Minibinder variants against ketohydroxyglutarate aldolase

The target was ketohydroxyglutarate aldolase from Micrococcaceae.

Target sequence: MDETRGTTPAQSVTFIVTLQEHYLGRVQEVTEGLEAAGLTIDKVLGTLGQVVGHGDDSGRARMAGVLGVESVVAERRFGIAPPDSGIQ

Starting binder sequence: SNPEEEKEAIEVARYLEISLREVKREAKAGDGKAARKFKRTLKKYRKVAEKYPEFFPGFEEIVQ

Predicted complex (target, then binder):
């Protein structure tokens, strides 16, 4: 089995969460909601409204539904964007 | 001119730029919800970039 191979952590995805401007006075409420949705918070940038953390990809939709959340974006490896047309 | 805000702006610039590029990519793929998120995220990015322009040198490239 894969247990001895550097023990890959379960699918921990880094999330960048942008908060709604109206909730910048209530960041604790939003971070509590994110934690309840499955986010392990690594950093809170509460003055400008960003929260960075990690969690299971299955929790992404729950985090996006938390009151006060504007968007949730998974921080992917910044490799080459797909060569899809339409960038113009 | 909050000193805490200025310190955050350096880190926020990177994360907000990443978020904006991703939401823009989703909006170009035809996701109507992403189009609204892009407009709101862009509005927030513009506000921060106007306060701290030296931390957001790539702003015009992103908004094109």
């Amino acid at each position: 089995m894969d247990e001895t191979r550097g023990t890959t952590p379960a699918q921990s995805v880094t999330f960048i969460v942008t908060l709604q401007e109206h909730y910048l006075g209530r960041v604790q409420e939003v971070t509590e909601g994110l934690e309840a949705a499955g986010l392990t918070i690594d950093k809170v940038l509460g003055t400008l409204g960003q929260v960075v953390g990690h969690g299971d990809d299955s929790g992404r939709a729950r985090m996006a539904g938390v009151l006060g959340v504007e968007s949730v974006v998974a921080e992917r490896r910044f490799g080459i964007a797909p060569p899809d047309s339409g960038i113009q | 001119s909050n000193p805490e805000e200025e310190k955050e702006a350096i880190e926020v610039a990177r994360y907000l730029e990443i978020s904006l590029r991703e939401v823009k990519r989703e909006a170009k793929a035809g996701d109507g919800k992403a189009a609204r998120k892009f407009k709101r995220t862009l509005k927030k990015y513009r506000k921060v970039a106007e306060k701290y322009p030296e931390f957001f040198p790539g702003f015009e490239e992103i908004v094109q």

All structures and binding outcomes here were computed from models of the complex, not measured.

1. The binder mutations L16->G and E22->D, both in helix 1, together sent computed binding sharply up, and this variant became the running best. Position 16 only grazed target Q50 before and after, and the shorter acid at 22 still lay against target V73. Binder V12 gained a backbone hydrogen bond to target Q50, and binder Y15 began to pack against that residue too. Removing the leucine may have let the helix settle closer, but neither mutation was tested alone.

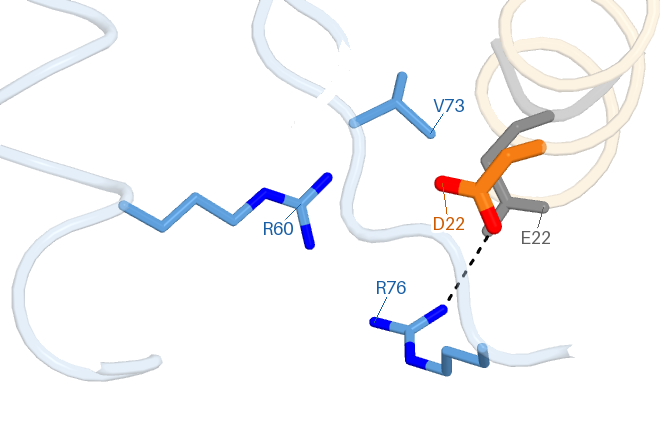
Binder E22->D near target R60, V73 and R76, with the old side chain gray, the new one orange and target residues blue. Dashes in these pictures mark polar contacts in a single prediction; some don't hold up in repeat predictions, and the text doesn't count them.

2. T41->L and K44->R, in helix 2, were predicted to diminish binding greatly and were dropped. Leucine at 41 traded a hydrogen bond to target S71 for packing against target T18. Arginine at 44 kept the lysine's hydrogen bonds to the backbone of target L19 and L48, but lost the salt bridge to target E21. Either missing polar interaction could have contributed.

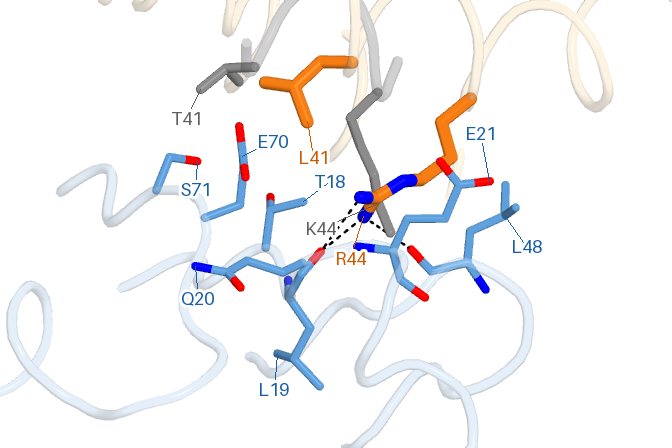
Binder T41->L and K44->R among target T18, L19, E21, L48 and S71.

3. With I18->A, in helix 1, the binder was far less likely to bind, by the model, and the running best stood. The isoleucine had rested against I16 on a target strand, whereas the alanine variant could not be placed reliably. A lone methyl group was probably too short to cover this hydrophobic spot.

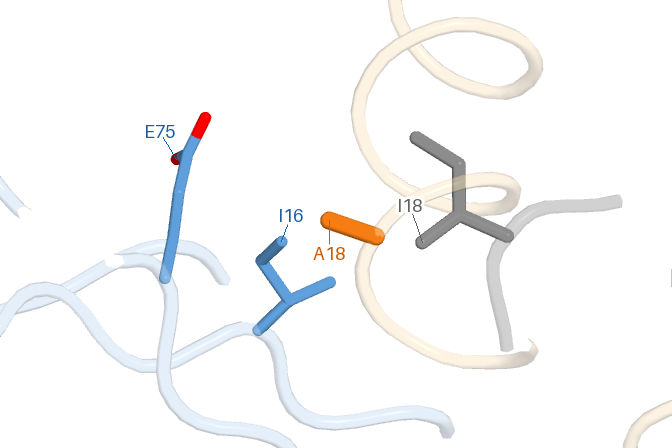
Binder I18->A beside target I16 and E75.

4. The charge reversal E8->R was computed to be strongly unfavorable and was not kept. The glutamate had lain against target L45, T47 and L48, hydrogen bonding to T47 and to the loop backbone at T47 and L48. No dependable complex emerged with arginine. A carboxylate can accept hydrogen bonds from backbone NH groups, a role that arginine presumably could not fill.

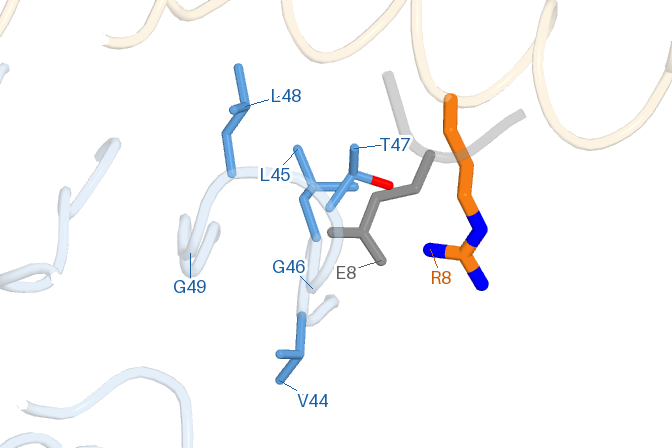
Binder E8->R at the target stretch from V44 to G49.

5. Pairing E8->M with A9->G drove computed binding far down, so both were discarded. Binder A9 had only brushed target L48, and the variant's position on the target was uncertain. Methionine lacks the carboxylate that had held the target loop, while glycine tends to loosen a helix. Either effect, or both, could have been responsible.

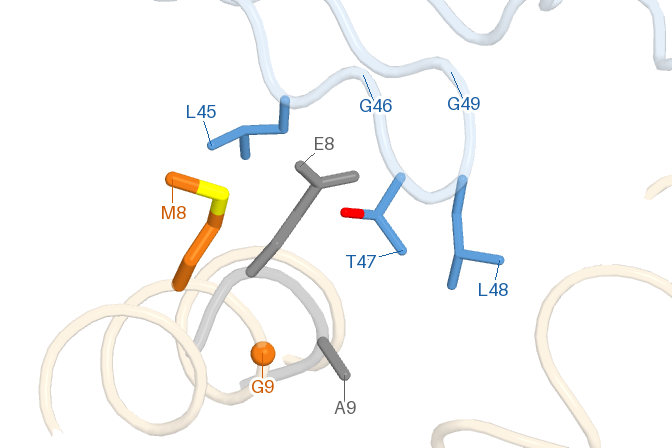
Binder E8->M and A9->G next to target L45, G46, T47, L48 and G49.

6. Y45->H, in helix 2, was predicted to diminish binding substantially, leaving the running best in place. The tyrosine had hydrogen bonded to target T18 and Q50 and packed against T18. Histidine retained only the bond to Q50, and binder V12 and Y15 lost their contacts with that residue. The smaller ring apparently could not bridge the two target strand positions.

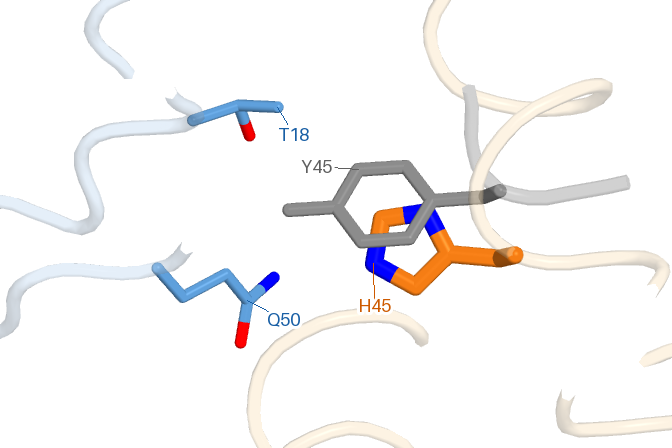
Binder Y45->H with target T18 and Q50.

7. A variant carrying G16->L and Y45->N was much less likely to bind, by the model, and was set aside. It gave no trustworthy arrangement from which to read new contacts. Asparagine may have been too short to replace the tyrosine's bonds to target T18 and Q50, and leucine restored bulk near Q50, but their separate effects were unresolved.

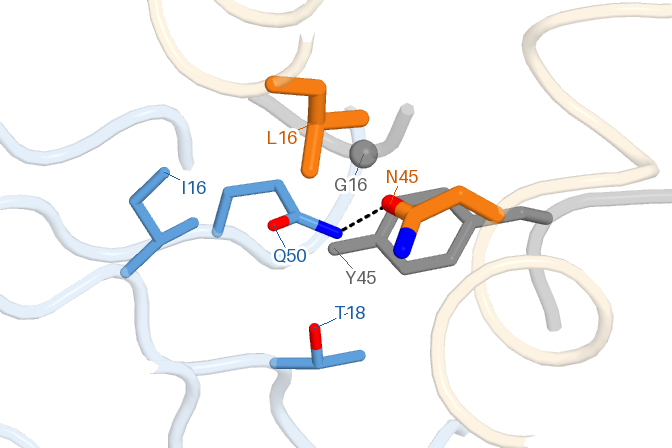
Binder G16->L and Y45->N around target I16, T18 and Q50.

8. K37->Q left computed binding about level, and the running best kept its lysine. That lysine had leaned on target S71, whereas glutamine hydrogen bonded to S71 and lay against target E70. The binder shifted, its S19 gaining a hydrogen bond to target Q50 as its E8 lost packing with target L45 and T47. The gains and losses may have canceled.

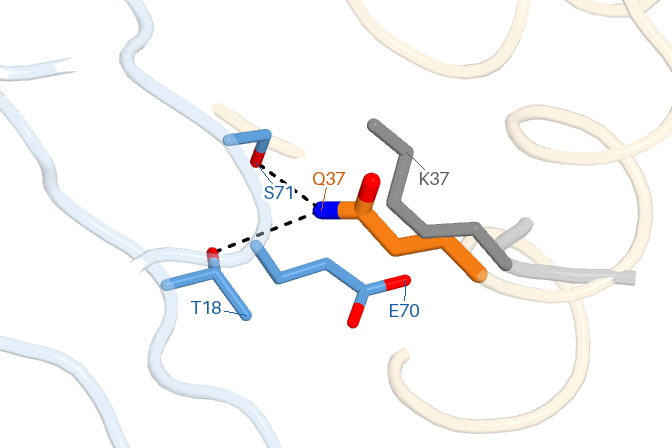
Binder K37->Q near target T18, E70 and S71, with the old binder overlaid on the new pose.

9. Computed binding went steeply down with D22->V, which was not retained. Aspartate had touched target V73, and valine reached target I16 and E75 as well. However, the binder moved, and its E8 lost both packing with target L45 and a hydrogen bond to the backbone of target L48. Extra local packing did not ensure a better prediction, and the contacts did not clearly explain so large a drop.

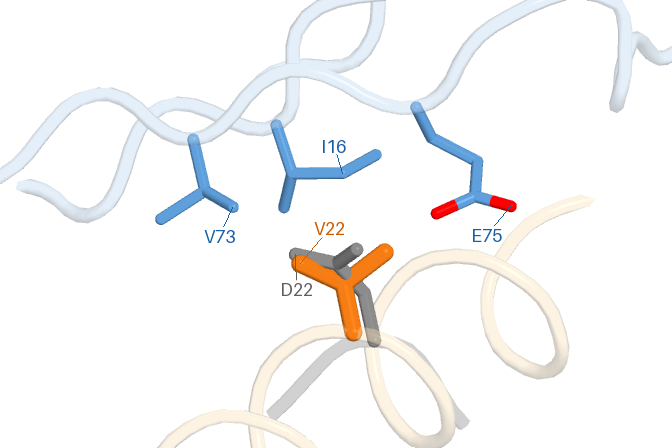
Binder D22->V by target I16, V73 and E75, with the earlier binder superposed on the new pose.

10. V23->F, in helix 1, was predicted to boost binding and joined the running best. Valine had scarcely reached target V73, while phenylalanine packed against it, suggesting that the larger hydrophobic group filled a gap over the strand. The binder also shifted, bringing its Y15 against target K43 and its S19 into a hydrogen bond with target Q50, although its E8 lost packing with target L45 and T47.

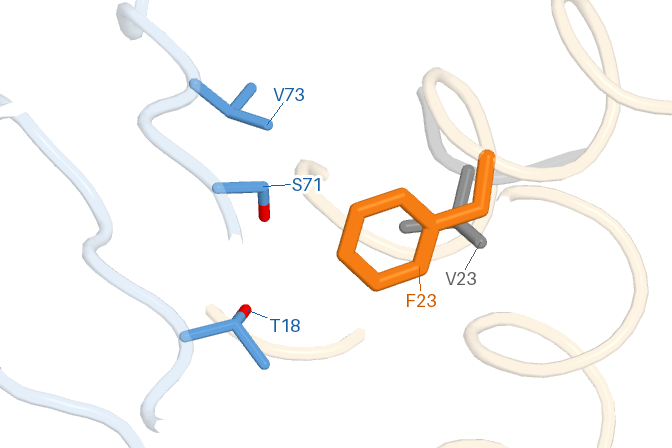
Binder V23->F facing target T18, S71 and V73, with the old binder laid over the new pose.

11. F23->Q was computed to be unfavorable, so phenylalanine stayed. Glutamine gave up the packing against target V73 and made only a glancing contact with target T18. A flexible polar amide was probably a poorer partner than an aromatic ring for the valine's methyl groups.

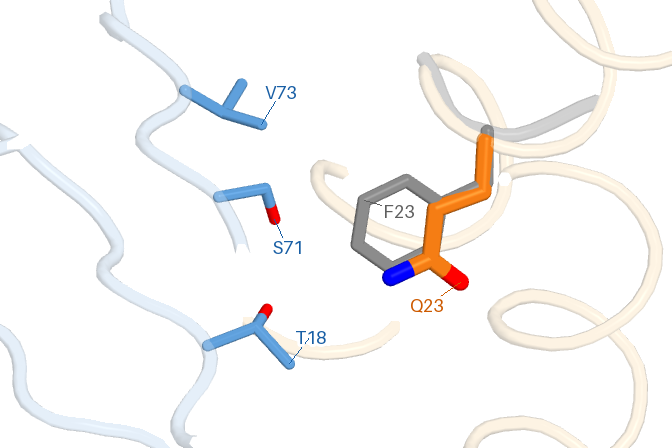
Binder F23->Q alongside target T18, S71 and V73.

12. After R40->K, the binder was about as likely to bind as the running best, by the model, and the mutation was not adopted. Arginine had formed a salt bridge with target E70 and lain against target E21, whereas lysine held no lasting contact. Those interactions therefore seemed to add little, as is common for salt bridges exposed to water.

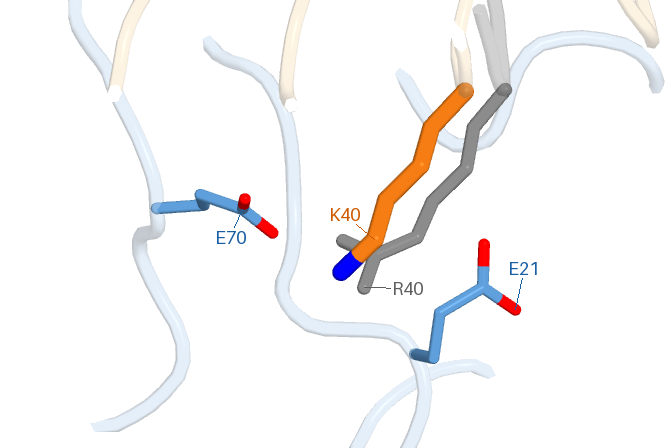
Binder R40->K with target E21 and E70.

13. E11->K and Y15->I together took computed binding a long way down, and neither was carried forward. Binder E11 had formed a salt bridge with target K43, and binder Y15 had covered target I16, K43, L45 and V52. The model could not settle on a placement for the variant. Repulsion from target K43 and loss of the broad ring over a hydrophobic patch were both plausible causes.

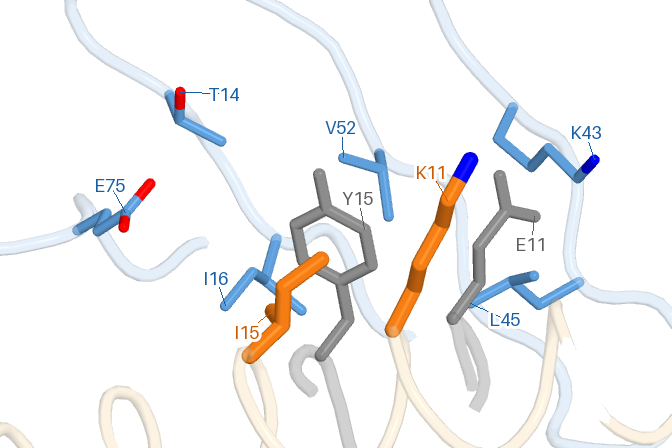
Binder E11->K and Y15->I opposite target I16, K43, L45 and V52.

14. K37->L, in helix 2, was computed to be favorable, making this variant the running best. Lysine had contacted target E70 and S71, while leucine touched only E70. One helical turn away, binder K33 gained packing against target E70 and a hydrogen bond to its backbone. The benefit may thus have been indirect, with leucine letting its neighbor engage the target.

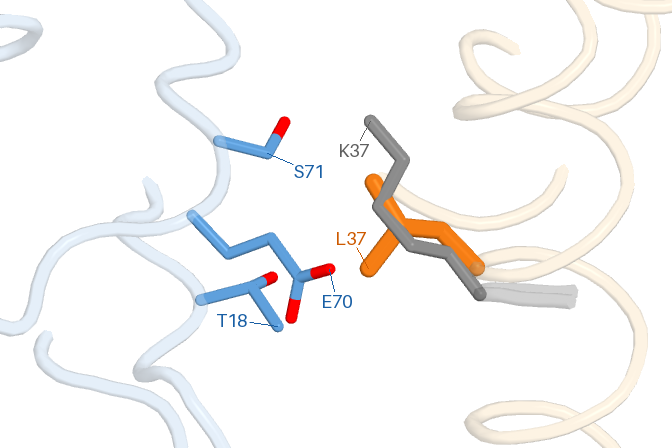
Binder K37->L close to target T18, E70 and S71.

15. The combination of R40->P and V48->I was predicted to diminish binding and was left out. Proline lost the arginine's contacts with target E21 and E70, and binder K33 stopped packing against E70. Isoleucine at 48 packed against target T47, which valine had hardly touched. Since variant 12 had tolerated losing the arginine's contacts, distortion of helix 2 by proline was a likelier explanation, though a cost from V48->I could not be excluded.

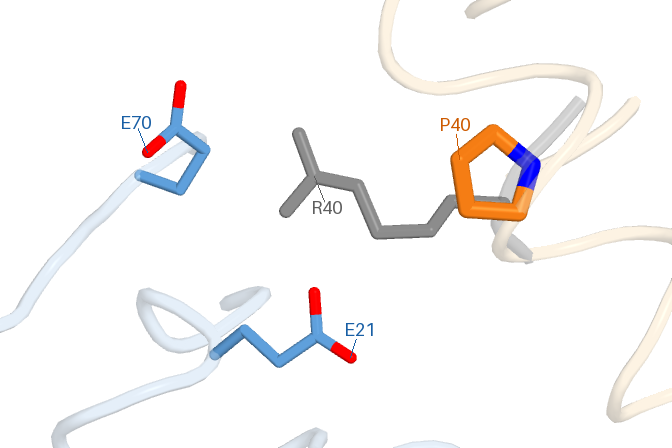
Binder R40->P beside target E21 and E70.

16. S19->Y made the binder far less likely to bind, by the model, so serine remained. In place of serine's hydrogen bond to target Q50, tyrosine packed against target I16, L45, Q50 and V52. The binder shifted, its Y15 losing contact with target I16 and V52 and its I18 losing target I16. The new ring appeared to crowd out residues that already covered this patch.

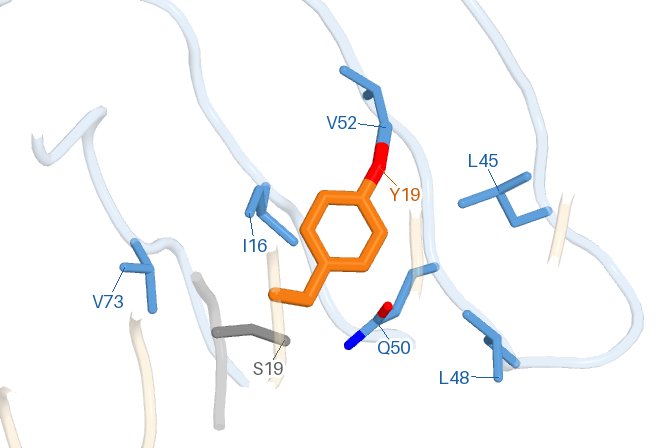
Binder S19->Y among target I16, L45, Q50 and V52, with the previous binder overlaid on the new pose.

17. Computed binding was essentially unchanged by I18->V, and the running best kept isoleucine. Both side chains rested against target I16 and E75. Taken with the alanine in variant 3, this suggested that the site needed a branched hydrophobic residue but could spare one carbon.

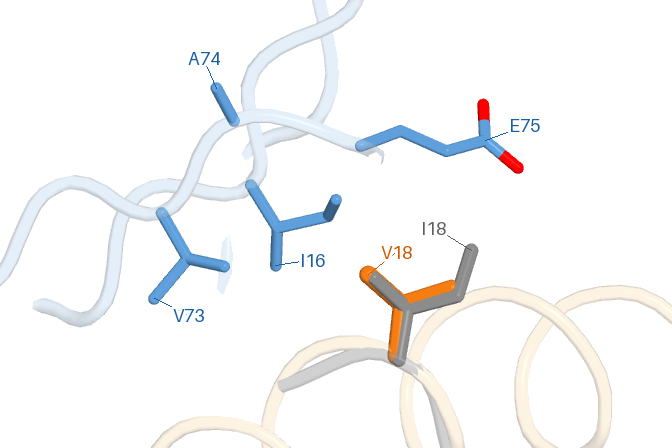
Binder I18->V near target I16, V73, A74 and E75.

18. The reversion F23->V was computed to be unfavorable and was not kept. Phenylalanine had packed against target S71 and V73, while valine only skimmed S71. Binder K33 also lost its hydrogen bond and packing with target E70. As in variant 10, the ring's reach appeared to matter, now with leucine at binder position 37.

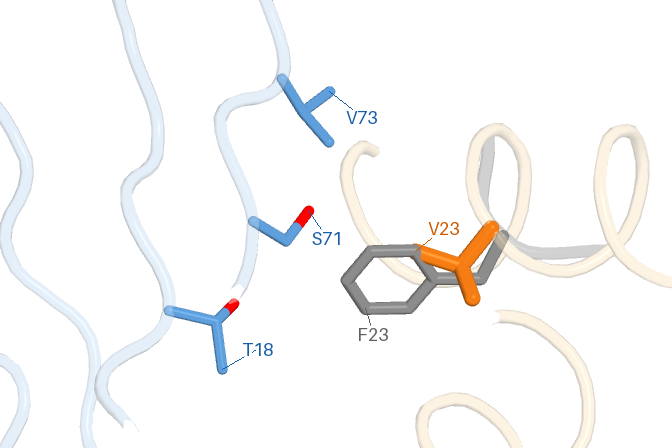
Binder F23->V next to target T18, S71 and V73.

The best design overall was variant 14, which carried L16->G, E22->D, V23->F and K37->L. It was far more likely to bind than the starting binder, by the model, and its interface was predicted with confidence.

Final binder sequence: SNPEEEKEAIEVARYGEISLRDFKREAKAGDGKAARLFKRTLKKYRKVAEKYPEFFPGFEEIVQ

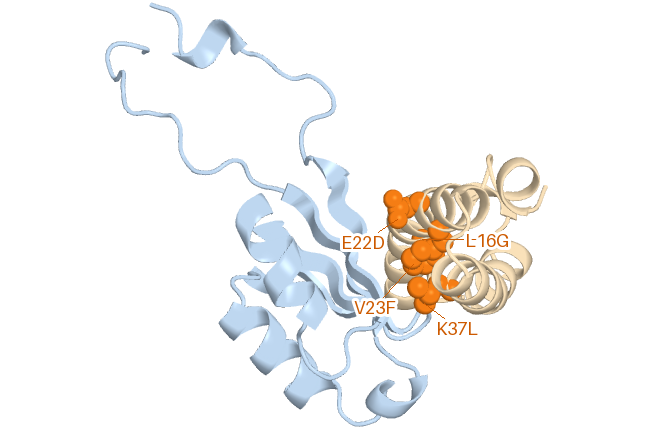
The whole final complex, with the target pale blue, the binder pale orange and side chains that differ from the start as orange spheres.

For this target, the predictions favor a helix that lays hydrophobic side chains across the target's strands. They prefer isoleucine or valine at binder position 18 against target I16, and phenylalanine at 23 against target S71 and V73. Binder Y15 over target I16, L45 and V52, and binder E11 opposite target K43, also appear worth keeping, although they were only changed together.

Around that core, the predictions favor well-placed polar groups on the binder: glutamate at 8 for the target loop around T47, a small serine at 19 for target Q50, and aspartate over valine at 22. Glycine at 16 was favorable in combination with that aspartate. In helix 2, they favor leucine at 37 and tyrosine at 45, though the tyrosine was not among the final complex's main contacts. Binder T41 and K44 are supported only as a pair, with K44 forming a salt bridge to target E21, while position 40 accepts arginine or lysine.

The predictions argue against reversing the charge at binder position 8, trimming 18 to alanine, putting a bulky ring at 19, or using a small or polar residue at 23. Proline within helix 2 is probably best avoided as well.